Antibody mutations against bacterial D-aminoacyl-tRNA deacylase

The target, D-aminoacyl-tRNA deacylase: MKAVIQRVSSARLEAEGKLVSEIGKGLVVYFGVGKGDTEKQAQYFAKKIPALRIFEDENGKTNRSIADVGGEVLFVSQFTLYGNASHGNRPDFLEAETPARAEELYCYTAELLQAAVPLKRGVFGADMKITQVNEGPFTLILEKKNEE

The starting antibody Fv, numbered sequentially along each chain: VH: EVQLQESGPSLVKPSQTLSLTCSVTGDSITSLLWSWIRKFPGNKLEYMGYIAISGTTYYHPSLKSRISITRDTSKNQYYLQLNSVTTEDTATYYCASLPQGVWGAGTTVTVSS VL: DIVLTQSPATLSVTPGDSVSLSCRASQSIGINLHWYQQKSHESPRLLIKYAKMLASGIPSRFSGSGSGTDFTLSINSVETEDFGMYFCQQTEDILYTFGGGTKLEIK

The predicted pose of the binder on its target:
């Protein structure tokens, strides 16, 4: 299971030409489900993301969580995080989970996340247009494999 | 494997505080939300609120002025307090581990003089 | 609040019949709908999660369908143990809500 987490001052998500979700200060989380992932990995991400101390305090140090700053999460399904272009210029996505199982785990993770932090969602499997203002910038890659 | 059990009084007088305990046993590492749900006479279910493993709470807006959900992680227990009860609070009260869908057996509480 | 409306309120059938129970949401909830069974004096039992996915240990005669606002629980060839109450629940919003229930009873 993988996430790309980006600190933003704002973000806006559209699908089919319509506004679906909008957040102010917070995080955009691009979330991918890999083959063999289970609810265990989802629980790790749902616990970890709200606890991350990646917002700056008065001294410019990353000591604040999203809760400390009153932030929101825009939670976006992104299977392309499993893209592999190591053997050519066209990525394969062989390590990505099936759409049905990925959607289940995306919804499960979102359900856990929304209990801990204000959450807005994308549209699973949709063509989405996202406008965001990265703050910092600050980008974190989070991964949890199915060995654990 | 995860088991939940409610305990507390079966009869409470109007204007008093209803206090219930949920005891959690078995493997609870998958439980992130510690919920209270009640079923009224007539089979209507109401989600009352939760306490997350982080300590964050959420309460049903209609109950927010009189509900408190707390926990003791060392005892693997969490608690419901509902203040100023009326006969309309007569229900079967469940604790539940959501989103896993595991519920306790329920405890029936009657509010009557 | 997201209101879930279940229909019918009561369904009387003979064992071996196939039935469908409806749940309608007041707004789109995607696939964030779950089905529970509750028999007399028992706790709710999870049957279907995320509209269509069979929960562990649930017989394959149960199935779920739908997305958005309209959802269906189907029981293919009802057995005597299937009589009881059926509830839908949504988890799209943190204020989880339940449907009013459908009673499945023997004719």
């Amino acid at each position: 299971m993988k996430a790309v987490i980006q600190r933003v001052s704002s973000a806006r998500l559209e699908a089919e030409g319509k506004l679906v979700s909008e957040i102010g200060k917070g995080l955009v989380v691009y979330f991918g489900v890999g083959k063999g992932d289970t609810e265990k990995q989802a629980q790790y991400f749902a616990k970890k993301i709200p606890a991350l101390r990646i917002f700056e305090d008065e001294n410019g140090k990353t000591n604040r969580s999203i809760a400390d700053v009153g932030g929101e999460v825009l939670f976006v399904s992104q299977f392309t995080l499993y893209g592999n272009a190591s053997h050519g210029n066209r990525p394969d996505f062989l390590e990505a989970e099936t759409p049905a199982r990925a959607e289940e785990l995306y919804c499960y993770t979102a359900e856990l996340l929304q209990a801990a932090v204000p959450l807005k969602r994308g549209v699973f499997g949709a063509d989405m247009k996202i406008t965001q203002v990265n703050e910092g910038p600050f980008t974190l890659i989070l991964e949890k494999k199915n060995e654990e | 494997e995860v088991q939940l059990q409610e305990s507390g009084p079966s009869l409470v007088k109007p204007s008093q505080t209803l206090s219930l305990t949920c005891s959690v046993t078995g493997d609870s590492i998958t439980s992130l939300l510690w919920s209270w749900i009640r079923k009224f006479p007539g089979n209507k279910l109401e989600y009352m609120g939760y306490i997350a493993i982080s300590g964050t709470t959420y309460y049903h807006p209609s109950l927010k002025s009189r509900i408190s959900i707390t926990r003791d992680t060392s005892k693997n227990q969490y608690y419901l307090q509902l203040n100023s009860v009326t006969t309309e609070d007569t229900a079967t009260y469940y604790c539940a581990s959501l989103p896993q869908g595991v519920w306790g057996a329920g405890t029936t509480v009657t509010v009557s003089s | 609040d997201i209101v879930l409306t279940q229909s019918p309120a009561t369904l009387s059938v003979t064992p071996g019949d196939s039935v469908s129970l409806s749940c309608r949401a007041s707004q789109s909830i995607g696939i964030n709908l779950h089905w529970y069974q509750q028999k007399s004096h028992e706790s709710p039992r999870l049957l279907i999660k995320y509209a269509k996915m069979l929960a562990s240990g649930i017989p394959s005669r149960f199935s779920g369908s739908g997305s958005g606002t309209d959802f269906t629980l189907s029981i293919n060839s009802v057995e005597t143990e299937d009589f009881g109450m059926y509830f839908c629940q949504q988890t799209e919003d943190i204020l989880y809500t339940f449907g009013g229930g459908t009673k499945l009873e023997i004719k």

All structures and binding outcomes here are computational predictions, and none has been measured.

1. What happens with alanine in place of heavy-chain Tyr50 and threonine in place of light-chain Ile31? Predicted affinity is about the same, and the starting design stays. Tyr50's backbone hydrogen bond to target Ala115 disappears, as do Ile31's contacts with target Glu103 and Cys107. Neighbors may compensate: heavy-chain Tyr58 takes over at Ala115, and light-chain Lys52 forms a salt bridge with Glu103.

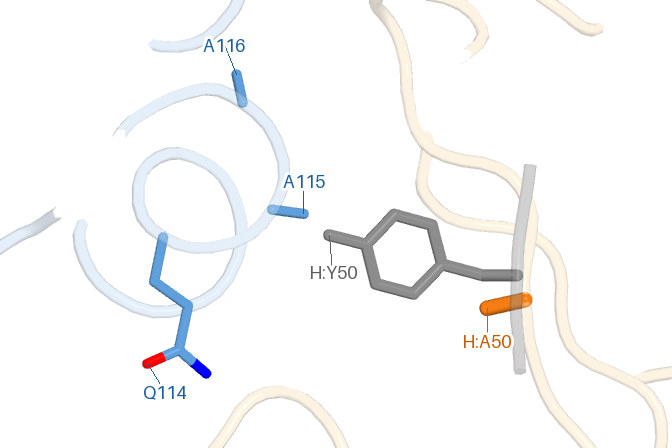
Alanine in place of heavy-chain Tyr50 near target Ala115, with the old side chain gray, the new one orange and target residues blue. In every panel, a dashed line is a polar contact in that particular model; the text goes by what most predictions agree on, which may be fewer bonds.

2. How does a design fare with leucine in place of heavy-chain Pro99 and phenylalanine in place of both light-chain Thr91 and Ile94? It underperforms the start in silico. Leu99 meets target Tyr108, Glu111 and Leu112 as proline did. Phe91, however, lacks threonine's hydroxyl and its hydrogen bond to Glu111, and Phe94 only grazes target Gln114. Light-chain Ile31 also loses its contacts. The rings may fit poorly, though no mutation is tested alone.

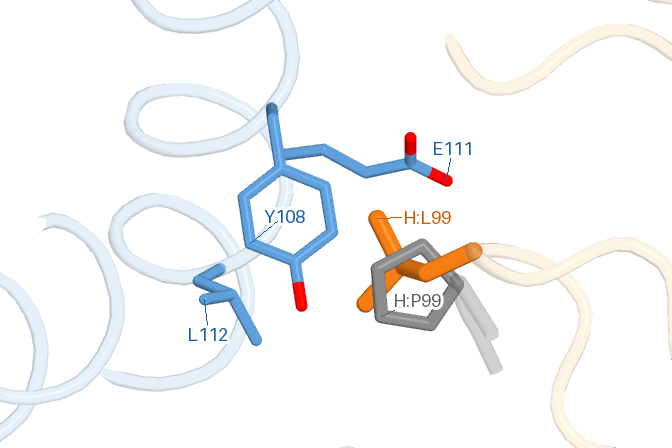
Leucine in place of heavy-chain Pro99, with target Tyr108, Glu111 and Leu112.

3. What about valine in place of light-chain Ile31 and tyrosine in place of light-chain Lys49? The predicted loss is large, and the antibody cannot be placed reliably on the target. Ile31 lay against target Glu103 and Cys107, while Lys49 formed a salt bridge with Glu104. Removing a positive charge beside this acidic patch may be costly, but no new contacts are available to check that.

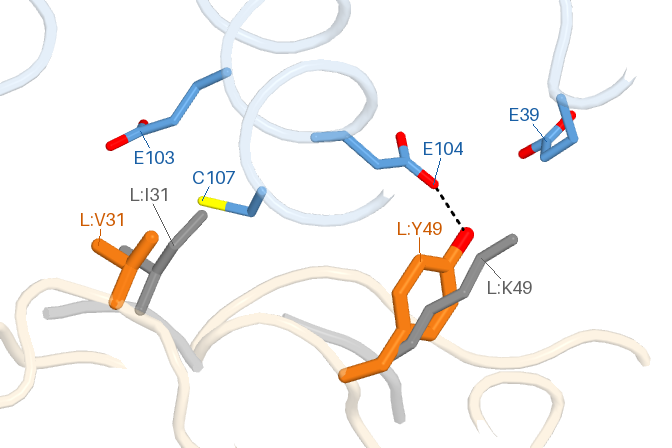
Valine and tyrosine in place of light-chain Ile31 and Lys49, with target Glu103, Glu104 and Cys107.

4. What follows from phenylalanine in place of heavy-chain Ile53 and isoleucine in place of heavy-chain Pro99? Predicted affinity is higher, and both mutations are carried forward. Ile53 had no lasting contact, whereas the ring reaches target Ala46, Lys47, Leu112 and Ala116, a largely nonpolar patch spanning helices. Ile99 keeps proline's partners. Heavy-chain Leu33 gains Leu112, although heavy-chain Tyr50 loses its hydrogen bond. The newly covered patch is a plausible cause, but the mutations come together.

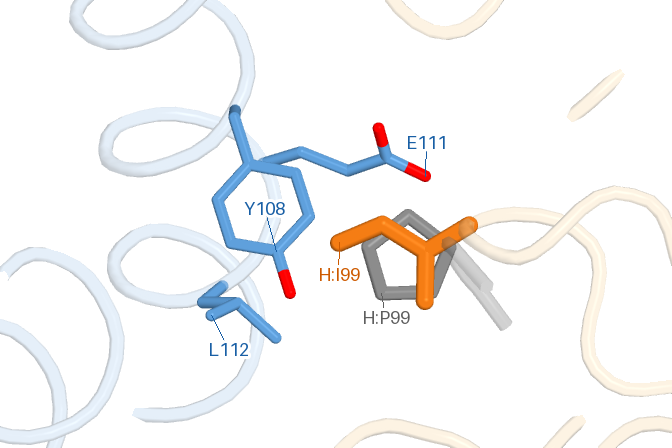
Isoleucine in place of heavy-chain Pro99, with target Tyr108, Glu111 and Leu112.

5. What do glycine in place of heavy-chain Ser31 and phenylalanine in place of heavy-chain Ile99 bring? They give a predicted loss against the best design so far. Position 31 only brushes target Lys47 either way, and Phe99 keeps isoleucine's partners. Heavy-chain Leu33 loses target Leu112, while the light chain gains contact with Glu111. These mixed shifts do not clearly explain the result.

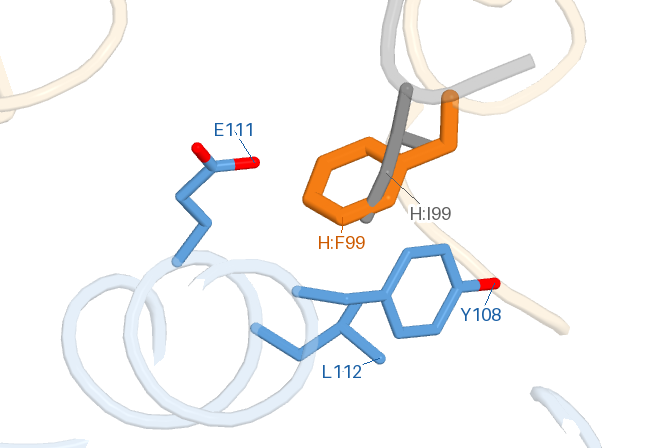
Phenylalanine in place of heavy-chain Ile99, with target Tyr108, Glu111 and Leu112.

6. Suppose asparagine stands in place of heavy-chain Tyr50, isoleucine in place of heavy-chain Phe53 and histidine in place of light-chain Tyr50? Predicted affinity is lower. Asn50 leaves target Ala115, and Ile53 retains Lys47 and Leu112 but misses Ala46 and Ala116. His50 keeps target Cys107 and hydrogen-bonds to Glu111, but gives up Glu104 and Tyr108. New polar contacts apparently fail to repay the lost packing.

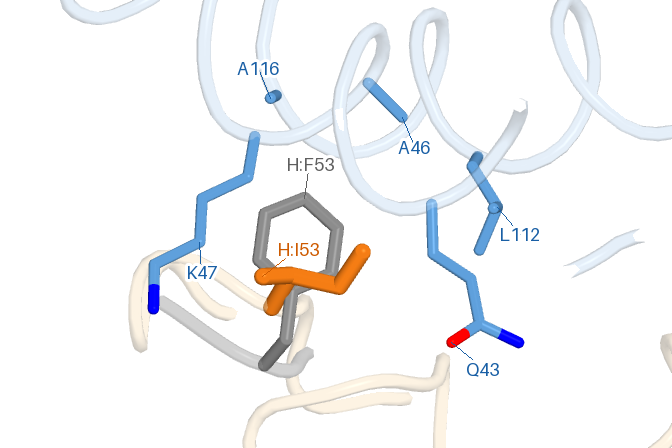
Isoleucine in place of heavy-chain Phe53, with target Ala46, Lys47, Leu112 and Ala116.

7. How do leucine in place of heavy-chain Phe53 and tyrosine in place of light-chain Ile94 compare? This design underperforms in silico. Leu53 reaches only target Lys47, suggesting that a smaller aliphatic side chain cannot span the patch the ring covered. Tyr94, like phenylalanine earlier, makes only glancing contact with target Gln114. Either mutation could contribute.

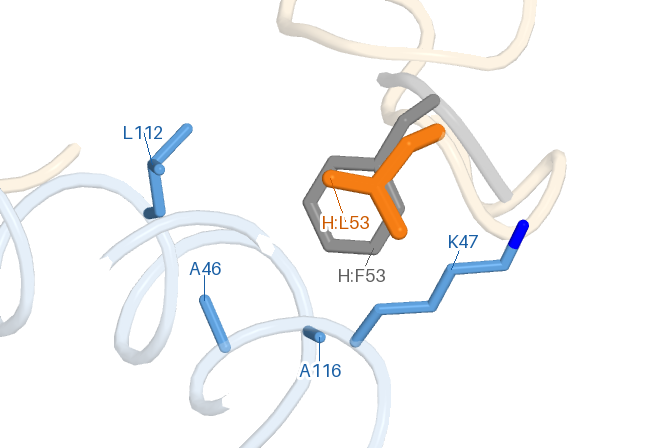
Leucine in place of heavy-chain Phe53, with target Ala46, Lys47, Leu112 and Ala116.

8. What does arginine in place of light-chain Ile31 do? It lowers predicted affinity. Isoleucine rested against target Glu103 and Cys107, whereas arginine forms a salt bridge with Glu103 and leaves the cysteine. Light-chain Asn32 also loses Cys107, and light-chain Glu92 loses its salt bridge with target Arg121. The new charge pair seems to cost more nearby than it earns.

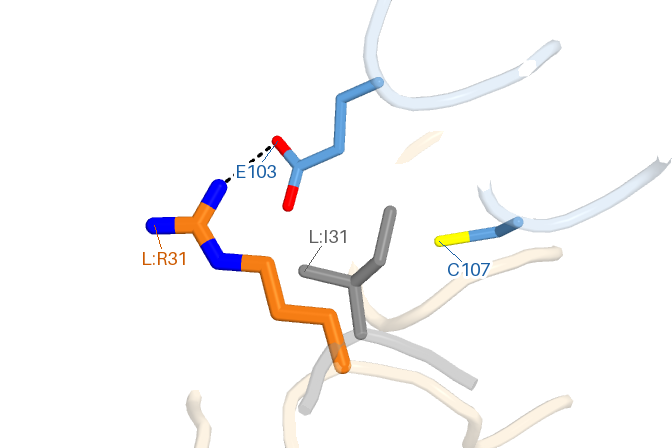
Arginine in place of light-chain Ile31, with target Glu103 and Cys107.

9. What is the effect of glutamine in place of light-chain Asn32? Predicted affinity holds about level, so asparagine stays. The longer amide still touches target Cys107 and adds hydrogen bonds to Glu111 and Arg121. Meanwhile, heavy-chain Ile99 loses Glu111 and light-chain Glu92 loses its salt bridge, so gains and losses may cancel.

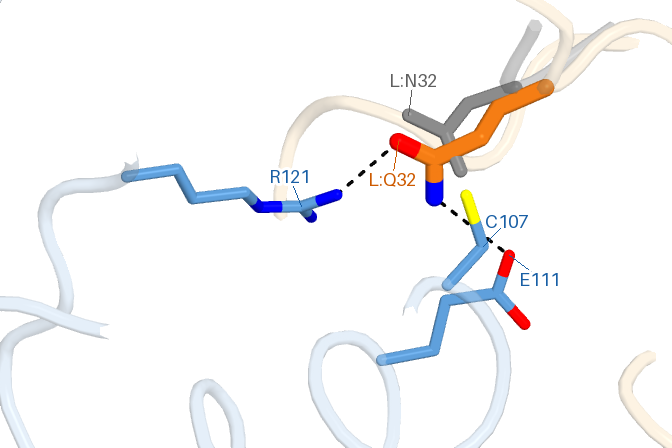
Glutamine in place of light-chain Asn32, with target Cys107, Glu111 and Arg121.

10. What comes of lysine in place of heavy-chain Phe53, arginine in place of light-chain Asn32 and glycine in place of light-chain Thr91? Predicted affinity is far lower, and no dependable binding arrangement emerges. Lysine would bring charge to the ring's nonpolar patch beside target Lys47, arginine could crowd target Cys107, and glycine has no side chain to lay against Glu111. All are inferences from the earlier structure.

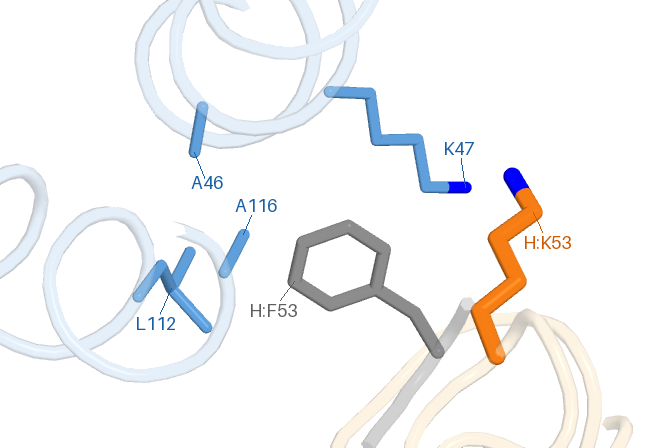
Lysine in place of heavy-chain Phe53, laid onto the earlier design's pose, with target Ala46, Lys47, Leu112 and Ala116.

11. How about aspartate in place of light-chain Glu92? Predicted affinity barely moves, and glutamate is retained. The shorter acid keeps the backbone hydrogen bond with Arg121, on a target strand, but drops the salt bridge. That charge pair therefore seems to contribute little.

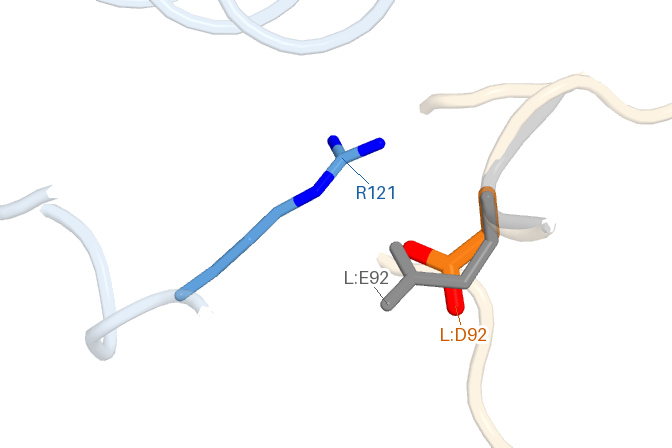
Aspartate in place of light-chain Glu92, with target Arg121.

12. What changes with glutamine in place of heavy-chain Leu32? The result is a predicted loss. Leucine sat against target Gln43 and Leu112, and glutamine trades both for a hydrogen bond to Tyr108. Heavy-chain Leu33 loses Leu112 too. Although hydrogen bonds form elsewhere, nonpolar cover over Leu112 appears more valuable.

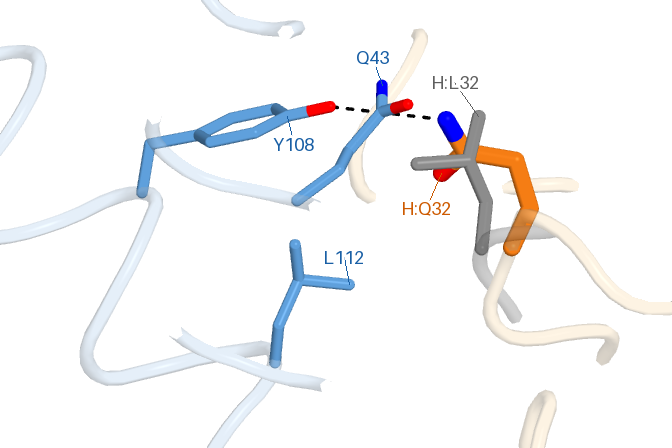
Glutamine in place of heavy-chain Leu32, with target Gln43, Tyr108 and Leu112.

13. Where do alanine in place of heavy-chain Thr56, threonine in place of light-chain Tyr50 and glutamate in place of light-chain Ile94 lead? The design underperforms in silico. Position 56 still skims target Ala115, and Glu94 still meets Gln114. Tyrosine lay across target Glu104, Cys107 and Tyr108, but threonine scarcely reaches Glu104. Losing that broad ring is a likely cause, though it is not isolated, and light-chain Glu92's salt bridge also goes.

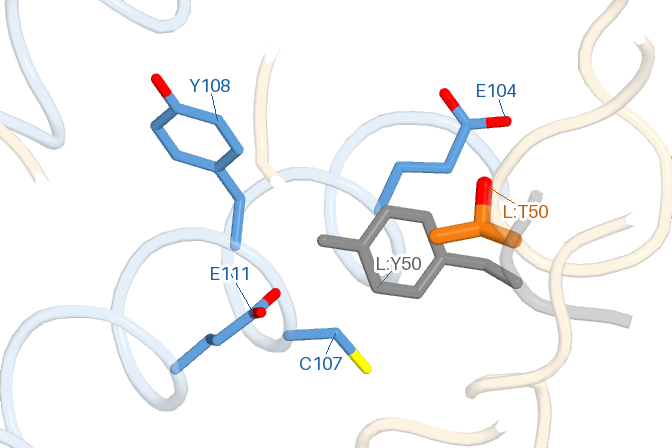
Threonine in place of light-chain Tyr50, with target Glu104, Cys107 and Tyr108.

14. Does tyrosine in place of heavy-chain Phe53 make a difference? Predicted affinity is essentially unchanged, so phenylalanine stays. Tyrosine still covers target Ala46, Lys47 and Leu112, loses Ala116, and hydrogen-bonds to the backbone of Ala46 and Leu112. The ring seems to be what counts, with the hydroxyl's bonds perhaps only repaying the cost of shedding water.

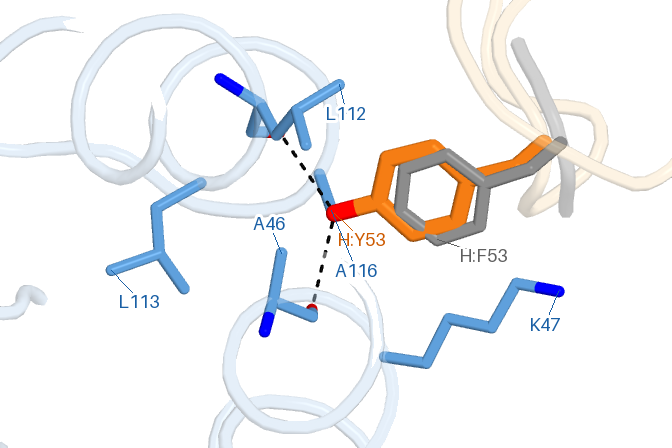
Tyrosine in place of heavy-chain Phe53, with target Ala46, Lys47, Leu112 and Ala116.

15. What does tyrosine in place of light-chain Glu92 yield? It brings a predicted gain and joins the best design so far. The salt bridge with target Arg121 gives way to packing against it, the backbone hydrogen bond remains, and another forms with Gln114. Light-chain Thr91 also hydrogen-bonds to target Glu111. Aromatic rings lie well against arginine, which may explain why tyrosine does better than either acid.

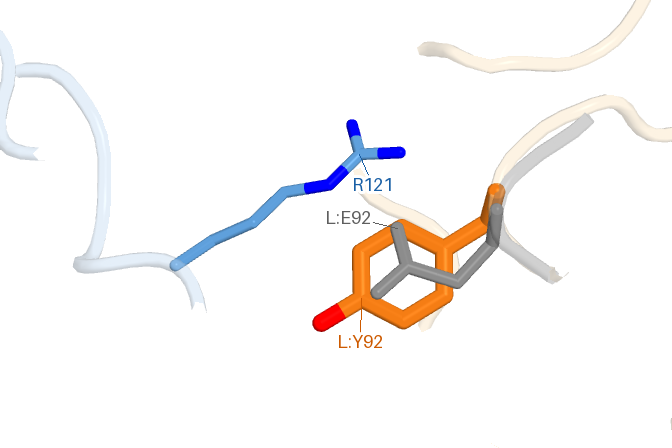
Tyrosine in place of light-chain Glu92, with target Arg121.

16. What results from isoleucine in place of heavy-chain Leu33, arginine in place of light-chain Met53 and valine in place of light-chain Ile94? The design outperforms in silico, and all three mutations are kept. Ile33 adds target Glu111 to Leu112 and Ala115. Arg53 lies against Glu104 as methionine did and takes over the salt bridge from light-chain Lys49, while Val94 retains Gln114. Heavy-chain Tyr50 regains its hydrogen bond to Ala115, which heavy-chain Ala52 now touches. A closer fit may be responsible, but no single mutation can be credited.

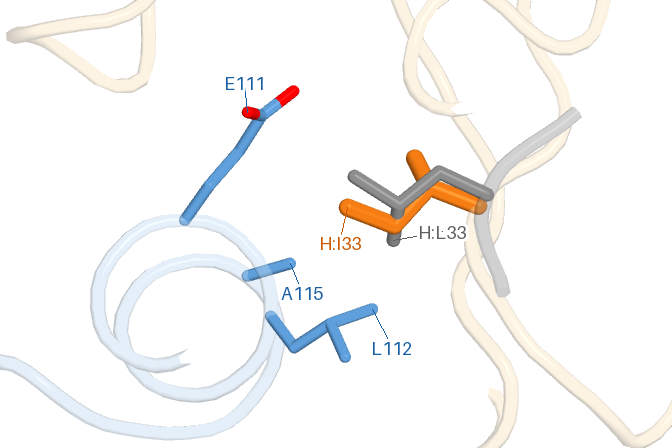
Isoleucine in place of heavy-chain Leu33, with target Glu111, Leu112 and Ala115.

The best design overall carries heavy-chain Ile33, Phe53 and Ile99 with light-chain Arg53, Tyr92 and Val94. Its interface is modelled with confidence, and its predicted affinity is far higher than at the start.

Its sequence: VH: EVQLQESGPSLVKPSQTLSLTCSVTGDSITSLIWSWIRKFPGNKLEYMGYIAFSGTTYYHPSLKSRISITRDTSKNQYYLQLNSVTTEDTATYYCASLIQGVWGAGTTVTVSS VL: DIVLTQSPATLSVTPGDSVSLSCRASQSIGINLHWYQQKSHESPRLLIKYAKRLASGIPSRFSGSGSGTDFTLSINSVETEDFGMYFCQQTYDVLYTFGGGTKLEIK

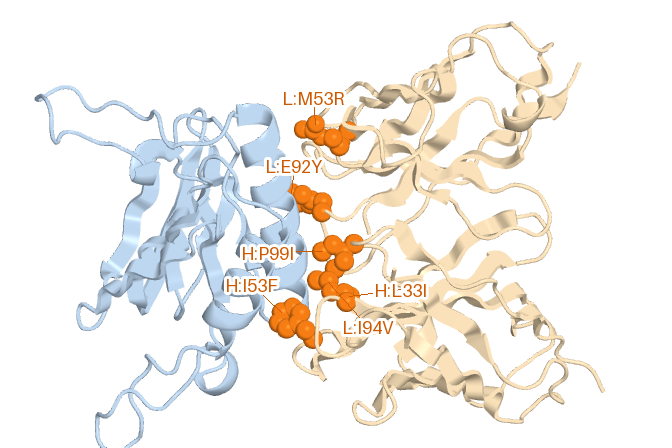
The whole final complex, with the target pale blue, the binder pale orange and side chains that differ from the start as orange spheres.

The predictions favor broad nonpolar cover of the target helix running from Glu103 to Ala116. On the heavy chain, that means aliphatic side chains at 32, 33 and 99 around target Leu112, and phenylalanine or tyrosine at 53 reaching across to Ala46 and Lys47. Heavy-chain Tyr50 meets Ala115, though a neighbor may stand in for it.

On the light chain, they favor isoleucine at 31 and an amide at 32 beside target Cys107, tyrosine at 50 along the helix, and tyrosine at 92 against Arg121. The leading designs also keep a positive charge at 49 or 53 paired with Glu104, threonine at 91 by Glu111, and a compact branched residue at 94 by Gln114, although these positions were only changed in combination.

The predictions argue against trading packing for an isolated polar contact, as with glutamine at heavy-chain 32 or arginine at light-chain 31. Less certainly, they disfavor removing the ring at heavy-chain 53 or light-chain 50, and adding one at heavy-chain 99 or light-chain 49, 91 or 94.